# Fitting a Minibinder to Na+/H+ Antiporter Subunit E

The starting design is a 73-residue helical minibinder directed at Na+/H+ antiporter subunit E from Nitriliruptor.

Target sequence: MPRLLTKPLRILYAVGYFLVELVLANLRLATDIAVPGRLPATKGIIRVTTAARTPAEVWVVANAISMTPGTLTLETDAEHHHLYVHTLYAQDRAAFTKQIHALESALLGAMR

Starting binder: GEAAKAFKKSFVSRFLDYLKDQVEVLKKVKGNREFHGFAIFTVSSQLSVASDLSDDDDDEEIKELKKEVEELQ

Folding the sequences together gives this model.
Amino acid sequence: MPRLLTKPLRILYAVGYFLVELVLANLRLATDIAVPGRLPATKGIIRVTTAARTPAEVWVVANAISMTPGTLTLETDAEHHHLYVHTLYAQDRAAFTKQIHALESALLGAMR
Amino acid sequence: GEAAKAFKKSFVSRFLDYLKDQVEVLKKVKGNREFHGFAIFTVSSQLSVASDLSDDDDDEEIKELKKEVEELQ
């Protein structure tokens, strides 16, 4: 399909993806708070390589990450295309990075 | 009952500990405050939820945290 014809669908997908992820992240946090000792002991900072290139792309990706409870973009490095993300869920770095890349892919798909 | 009140008090206490940590992270982030407007909104909203759930014991602490978050905006 021509790229311009699929853009409304890509925007809808990105919005839907983000809203679902936001709901799931809030439920995860509420569950983790509700159970004593369930909050992960290994909060930490994870360096994530981003596919975002323009300041607008970085802004959107960084803010989307920061709206997710328990996760906050601390700093960006445009020169090396890194995001430094504080998270409660640093125990499984591979799973966390995969989740961030999936969100980023949806958002960049809508912007590009 | 008594168990439900104890659970709610314990939940609010842990929620406030989480919110305090998030406020401290937001306060110490250098040079990227423009990326955190929605995070500040989220934390502010969660503080309102904590206020609705709390007994009077935690109200002063919640008010102080709300003030700190407003100063970040």
């Amino acid at each position: 399909m021509p790229r311009l014809l699929t853009k409304p669908l890509r925007i809808l997908y990105a919005v839907g993806y983000f809203l679902v992820e936001l709901v799931l992240a809030n439920l995860r946090l509420a569950t983790d708070i509700a159970v004593p000792g369930r909050l992960p002991a290994t909060k930490g900072i994870i360096r994530v390589t981003t596919a975002a290139r323009t300041p607008a792309e970085v802004w959107v990706v960084a803010n989307a990450i920061s709206m997710t409870p328990g996760t906050l973009t601390l700093e960006t490095d445009a020169e090396h295309h890194h995001l430094y993300v504080h998270t409660l869920y640093a125990q499984d770095r591979a799973a966390f990075t995969k989740q961030i890349h999936a969100l980023e892919s949806a958002l960049l798909g809508a912007m590009r | 009952g008594e168990a439900a009140k104890a659970f709610k008090k314990s939940f609010v206490s842990r929620f406030l500990d989480y919110l305090k940590d998030q406020v401290e992270v937001l306060k110490k982030v250098k040079g990227n405050r423009e990326f955190h407007g929605f995070a500040i909104f989220t934390v502010s909203s969660q503080l309102s939820v904590a206020s609705d759930l709390s007994d009077d014991d935690d109200d002063e602490e919640i008010k102080e945290l709300k003030k700190e978050v407003e100063e970040l905006q």

The binder's first helix lays aromatic side chains around target I33 and A34, then runs past target L72 and L74. Its second helix rests on target W59, N63, S66 and M67. All structures and binding outcomes here are computed predictions, with no affinity measurements behind them.

Each variant is built on the best design so far. Residues belong to the binder unless labelled as the target's.

## 1. F11M/Y18V

F11 covers target I33 and A34. Y18 touches target L29, I33, G70 and L88 and hydrogen-bonds to the G70 backbone. F11M/Y18V yields a binder predicted to grip about as firmly as the starting design, which is retained.

M11 keeps both contacts. V18 loses the hydrogen bond and touches only target L39 and L88, but new packing, including Q22 against target L72, may compensate.

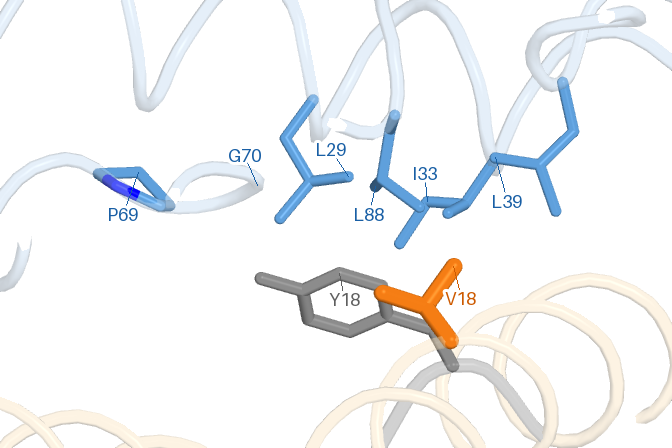
Y18V near target L29, I33, L39, G70 and L88, with the old side chain gray, the new one orange and target residues blue. These views use one predicted model apiece and draw its polar contacts as dashes; a bond that most other predictions lack is treated as absent in the text.

## 2. Q22E/F38M/Q46H

Q22 has no steady contact, F38 lies against target W59, N63 and M67, and Q46 grazes target N26, L29 and P69. The predicted binding outlook is positive, and all three mutations are carried forward.

H46 hydrogen-bonds to target N26 and packs against P69, while T42 gains a hydrogen bond to the target M67 backbone. M38 loses target W59, and E22 makes no lasting contact. Histidine's polar ring plausibly suits its mixed surroundings, though its contribution is not isolated.

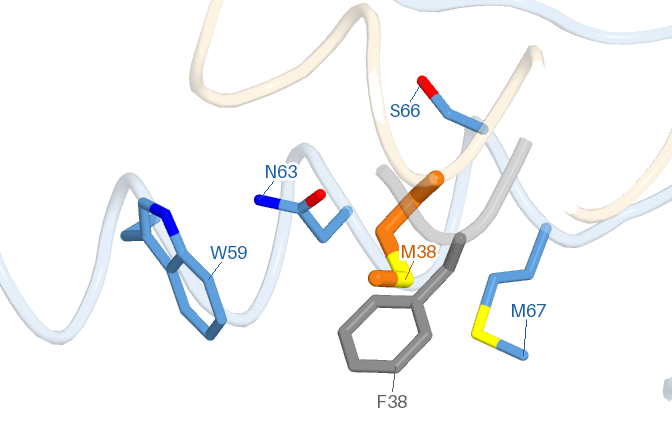
F38M beside target W59, N63, S66 and M67.

## 3. F41L/T42I

F41 packs against target M67, and T42 hydrogen-bonds to that residue's backbone. This variant's affinity is estimated to be lower than that of the best design so far.

L41 loses contact, while I42 replaces the hydrogen bond with nonpolar packing. The altered fit around target M67 may be responsible, but the two mutations cannot be separated.

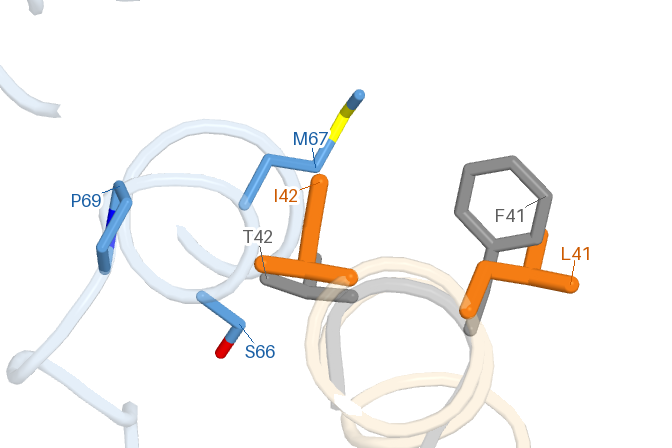
T42I and F41L near target S66, M67 and P69.

## 4. F15L/E22D

F15 rests on target I33, while E22 has no steady partner. If F15L/E22D is introduced, binding is expected to weaken.

L15 still touches target I33 and D22 remains free, so the contacts do not explain the decline. Leucine may cover the patch less fully than a ring.

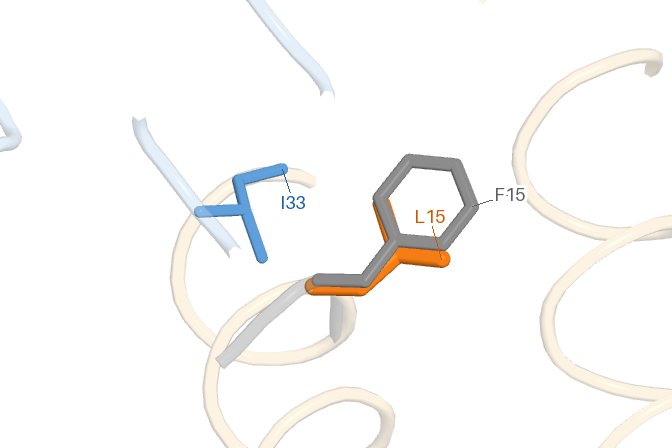
F15L beside target I33.

## 5. E22L/L26K

E22 makes no lasting contact, and L26 packs against target L72. The binder carrying E22L/L26K is predicted to underperform the best design so far by a wide margin.

No reliable binding arrangement emerges. A likely difficulty is that lysine brings a charge to a site where two leucines met.

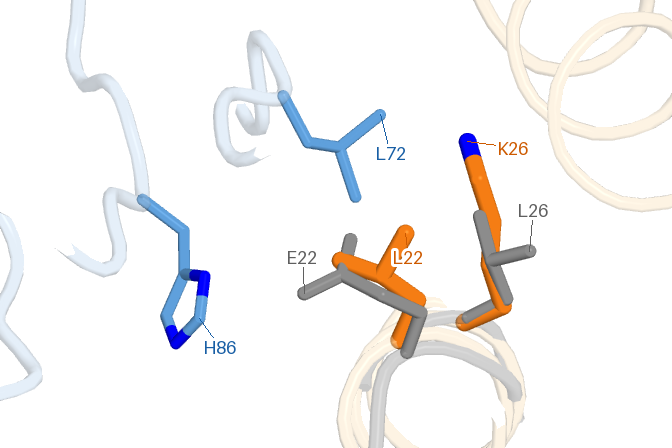
L26K and E22L near target L72 and H86.

## 6. E34S/A39L

E34 only brushes target W59 and N63, as A39 does target S66 and L72. E34S/A39L yields a binder predicted to grip far less firmly.

S34 forms a backbone hydrogen bond with target W59, and L39 packs against target S66 and L72. However, Y18, L26 and T42 each lose a contact, suggesting that the bulkier leucine displaces its neighbors.

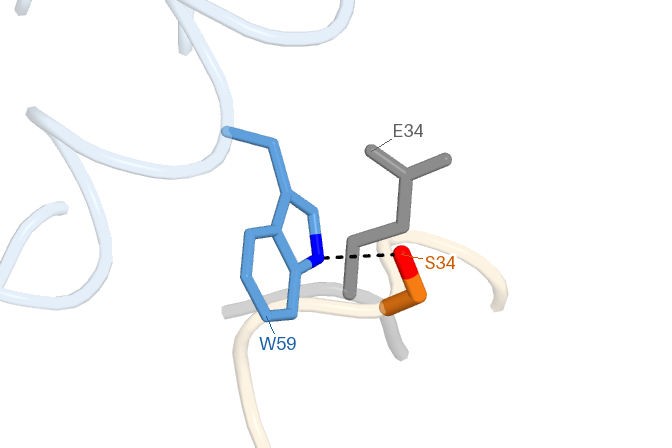
E34S beside target W59.

## 7. R14W/F35T

R14 hydrogen-bonds to the backbone of target I33 and A34 and touches P36. F35 nestles among target W59, A62, T73 and T76. The predicted outlook for this pair is strongly negative.

The binder cannot be placed with confidence. Tryptophan lacks arginine's multiple hydrogen-bond donors and threonine is much smaller than phenylalanine, so both helices may lose an anchor.

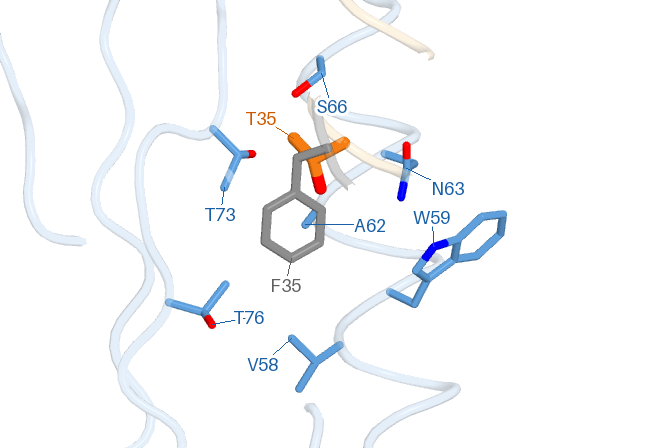
F35T, overlaid on the earlier design's pose, among target W59, A62, T73 and T76.

## 8. R14M/V29N

R14 bonds to the backbone of target I33 and A34, while V29 touches target L74. The variant's estimated affinity is lower than that of the best design so far.

N29 keeps its contact, but M14 merely packs against target I33. Losing arginine's hydrogen bonds, at the end of a target helix, is the more evident cost.

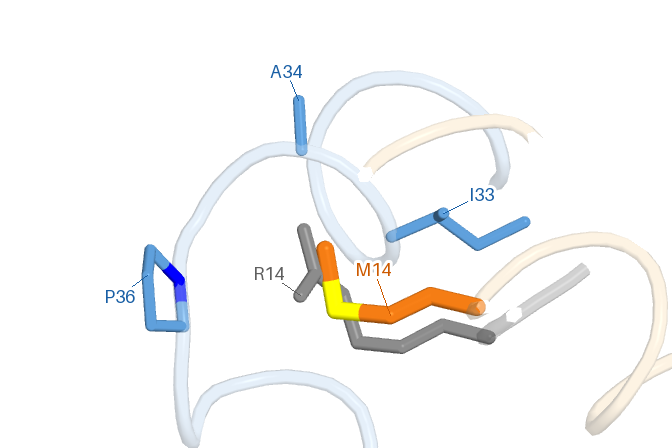
R14M near target I33, A34 and P36.

## 9. E34I/H46A

E34 grazes target W59 and N63, while H46 engages target N26 and P69. With E34I/H46A introduced, binding is expected to weaken sharply.

I34 packs against target W59, but A46 reaches nothing, and T42 loses its hydrogen bond. This suggests that position 46 needs enough length to reach the target.

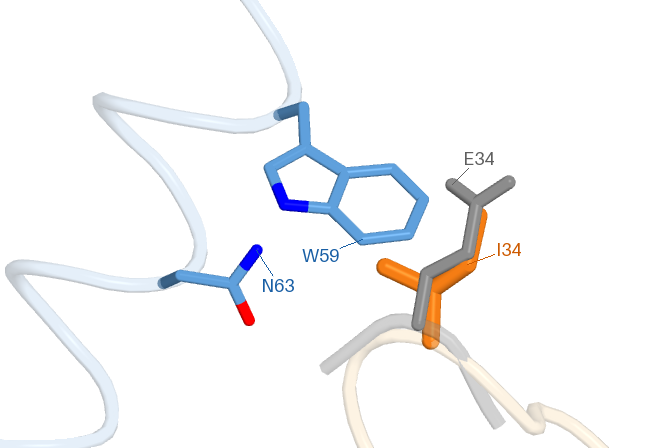
E34I beside target W59 and N63.

## 10. F15Q/V25E

F15 lies against target I33, and V25 against target H86. The binder carrying both mutations is predicted to fall far short of the best design so far.

Its position on the target becomes uncertain. Both mutations put polar groups at packing sites, where shedding water is probably costly.

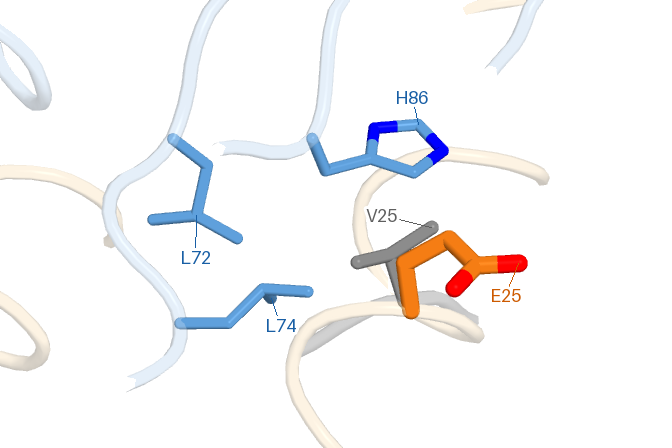
V25E, overlaid on the earlier design's pose, near target L72, L74 and H86.

## 11. F41L/H46Y/D58F

F41 touches target M67, H46 meets target N26 and P69, and D58 in the third helix has no steady contact. Together, the mutations yield a binder predicted to grip less firmly.

Y46 preserves histidine's interactions, and F58 stays clear of the target. As in variant 3, both the packing at position 41 and the hydrogen bond at 42 disappear, casting suspicion on the shared F41L.

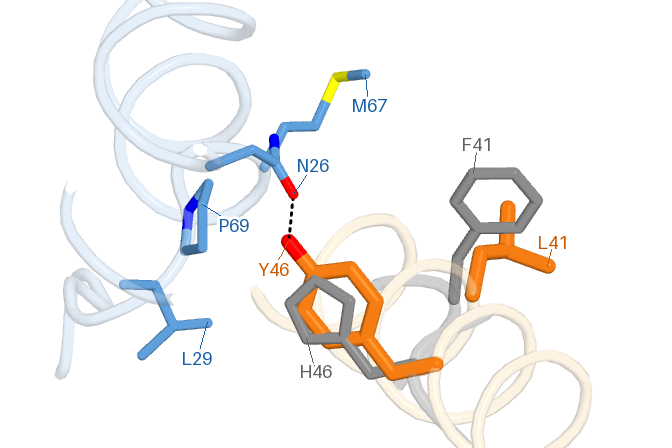
H46Y and F41L near target N26, L29, M67 and P69.

## 12. F11D/F35Y/F41I

The three phenylalanines contact the target: F11 at I33 and A34, F35 at W59, A62, T73 and T76, and F41 at M67. The computed outlook is strongly negative.

No dependable docking is found. Aspartate puts a charge on a nonpolar patch, and tyrosine's hydroxyl may crowd its pocket, but the blame cannot be apportioned.

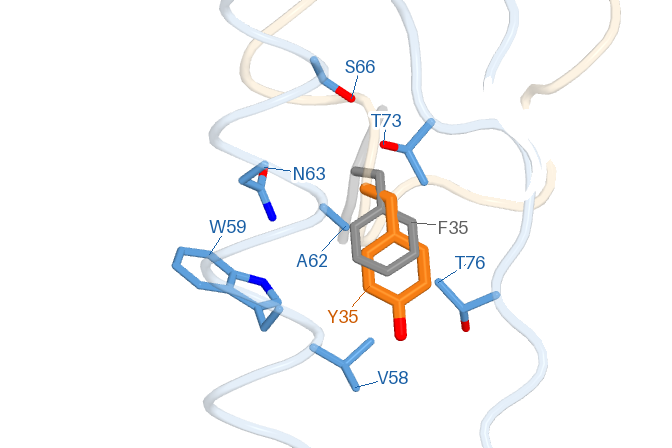
F35Y among target W59, A62, T73 and T76.

## 13. V29H/E34Q

V29 packs against target L74, and E34 lightly touches target W59 and N63. This variant's affinity is estimated to be higher than that of the best design so far, and both mutations are kept.

H29 and Q34 have the same partners as before. A39 settles against target S66, while F35 loses target W59 and Y18 loses target L39. These shifts do not clearly explain the gain.

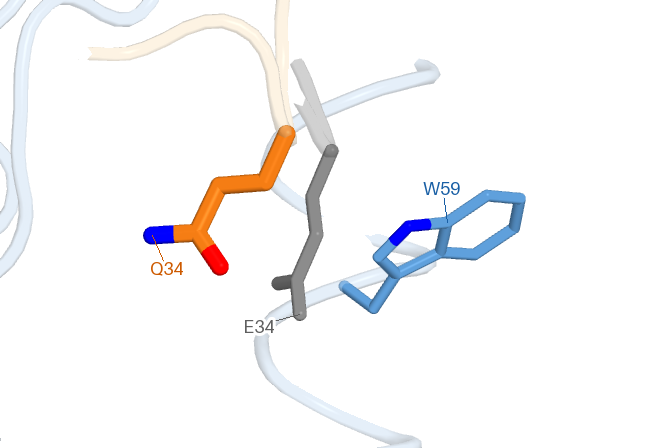
E34Q beside target W59.

## 14. N32S/T42P

N32, in the loop, packs against target L74 and hydrogen-bonds to its backbone. T42 bonds to the target M67 backbone. If N32S/T42P is introduced, binding is expected to weaken.

S32 only skims target L74, and P42 trades the hydrogen bond for packing against target M67 and P69. F35 and A39 also lose their hold on target S66. The combined loosening around the loop and second helix may be the cause.

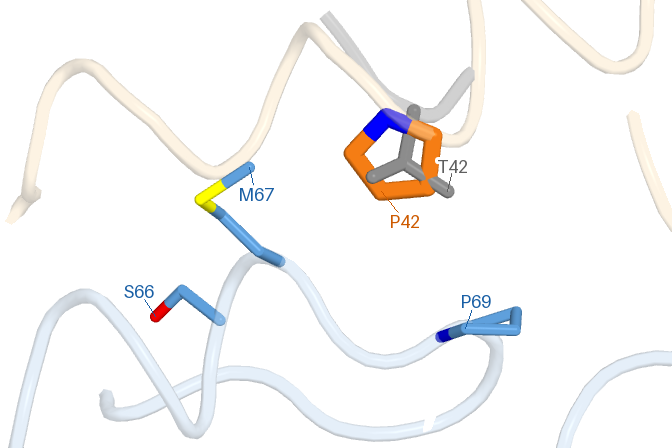
T42P near target S66, M67 and P69.

## 15. N32S/G37L/S51A

N32 bonds to the target L74 backbone, G37 grazes target N63, and S51 has no steady contact. The triple mutant is predicted to roughly match the best design so far and is not adopted.

This time S32 keeps the hydrogen bond, so serine can apparently serve here. Q34 and L37 gain backbone hydrogen bonds with target N63, H36 bonds to the target T73 backbone, and A51 stays free. The extra bonds bring no clear predicted benefit.

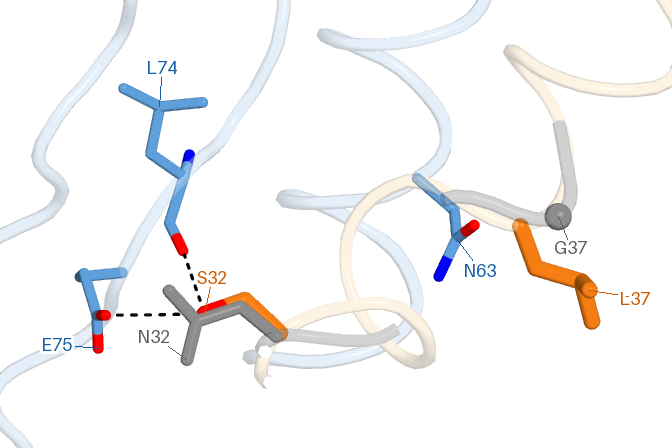
N32S and G37L near target N63, L74 and E75.

## 16. T42P/V43I

T42 hydrogen-bonds to the target M67 backbone, while V43 has no lasting contact. T42P/V43I yields a binder predicted to grip more firmly, and it becomes the best design so far.

P42 packs against target M67 as F41 lets go, and I43 stays off the interface. Q34 and G37 gain backbone hydrogen bonds with target N63, and V25 reaches target L72. Proline may reshape the helix to fit. Its different fate in variant 14 suggests that the accompanying mutation matters.

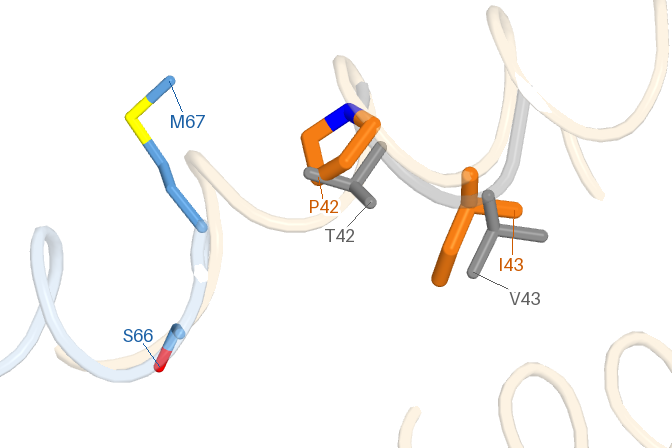
T42P and V43I near target S66 and M67.

## 17. L26V/F35H

L26 touches target L72. F35 packs against target A62, T73, E75 and T76 and makes a backbone hydrogen bond with S66. The predicted outlook for L26V/F35H is strongly negative.

No trustworthy placement results. Valine shortens the reach toward target L72, and histidine is smaller and more polar than phenylalanine, so either could undermine the packing.

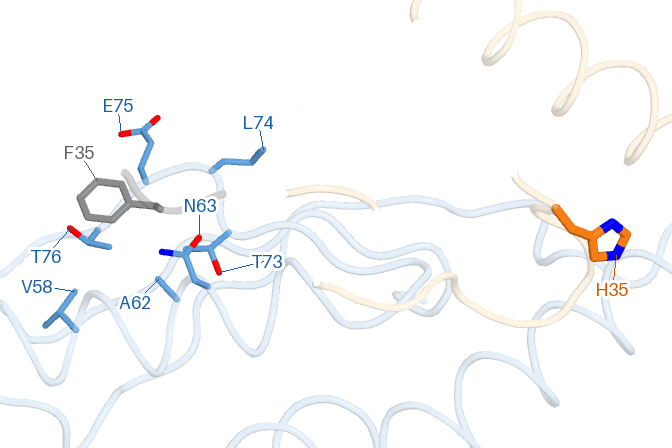
F35H, overlaid on the earlier design's pose, among target A62, T73, E75 and T76.

## 18. Q34F/H36R/M38F

Q34 makes backbone hydrogen bonds with target W59 and N63, and H36 bonds to the target T73 backbone. M38 packs against target W59, N63 and M67 and also bonds to N63. The variant's estimated affinity is lower than that of the best design so far.

F34 and F38 pack against target W59, but R36 loses contact, and the hydrogen bonds from positions 34 through 38 disappear. The larger side chains may hold the helix away from the target.

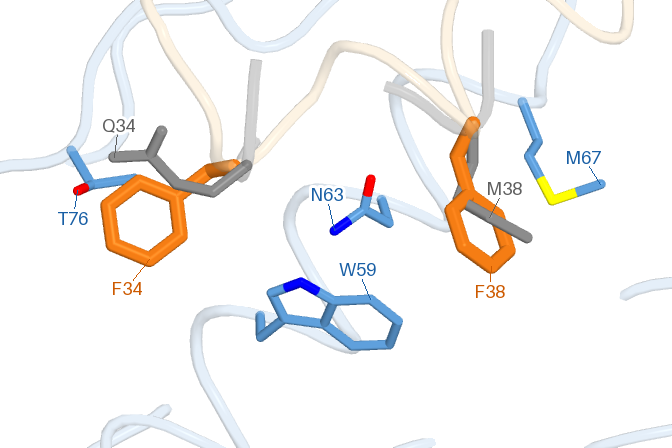
M38F and Q34F near target W59, N63, M67 and T76.

## What the target favors

The best design overall is variant 16, carrying Q22E/V29H/E34Q/F38M/T42P/V43I/Q46H. It is predicted to bind far better than the starting design, with a confidently modelled interface.

Final binder: GEAAKAFKKSFVSRFLDYLKDEVEVLKKHKGNRQFHGMAIFPISSHLSVASDLSDDDDDEEIKELKKEVEELQ

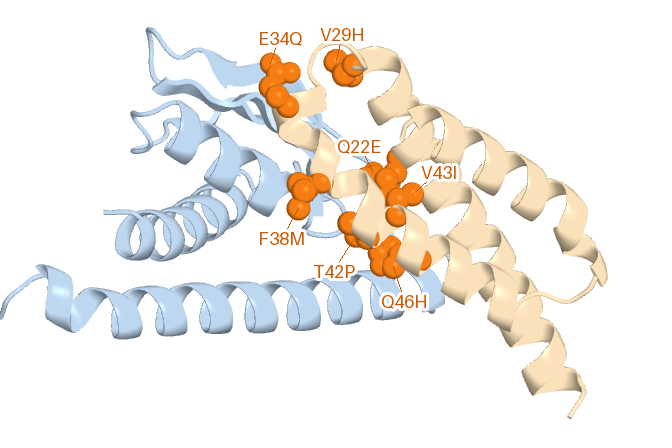
The final complex, with the target pale blue, the binder pale orange and side chains that differ from the start shown as orange spheres.

Along the first helix, the predictions favor nonpolar residues at 7, 11 and 15 over target I33 and A34, with arginine at 14 bonding to their backbone. V25 and L26 cover target L72, H29 meets target L74, and a small polar residue at 32 bonds to the L74 backbone. D21 forms a salt bridge with target K43, though it is never varied.

Along the second helix, they favor phenylalanine at 35, Q34 and M38 near target N63, a small residue at 39, and histidine at 46 reaching target N26 and P69. Proline at 42 suits target M67 when paired with I43.

Because the mutations come in groups, individual preferences remain inferences. The predictions argue against charged or polar replacements at 11, 15, 25 and 26, against replacing R14 or F35, and against crowding the second helix where it lies closest to the target.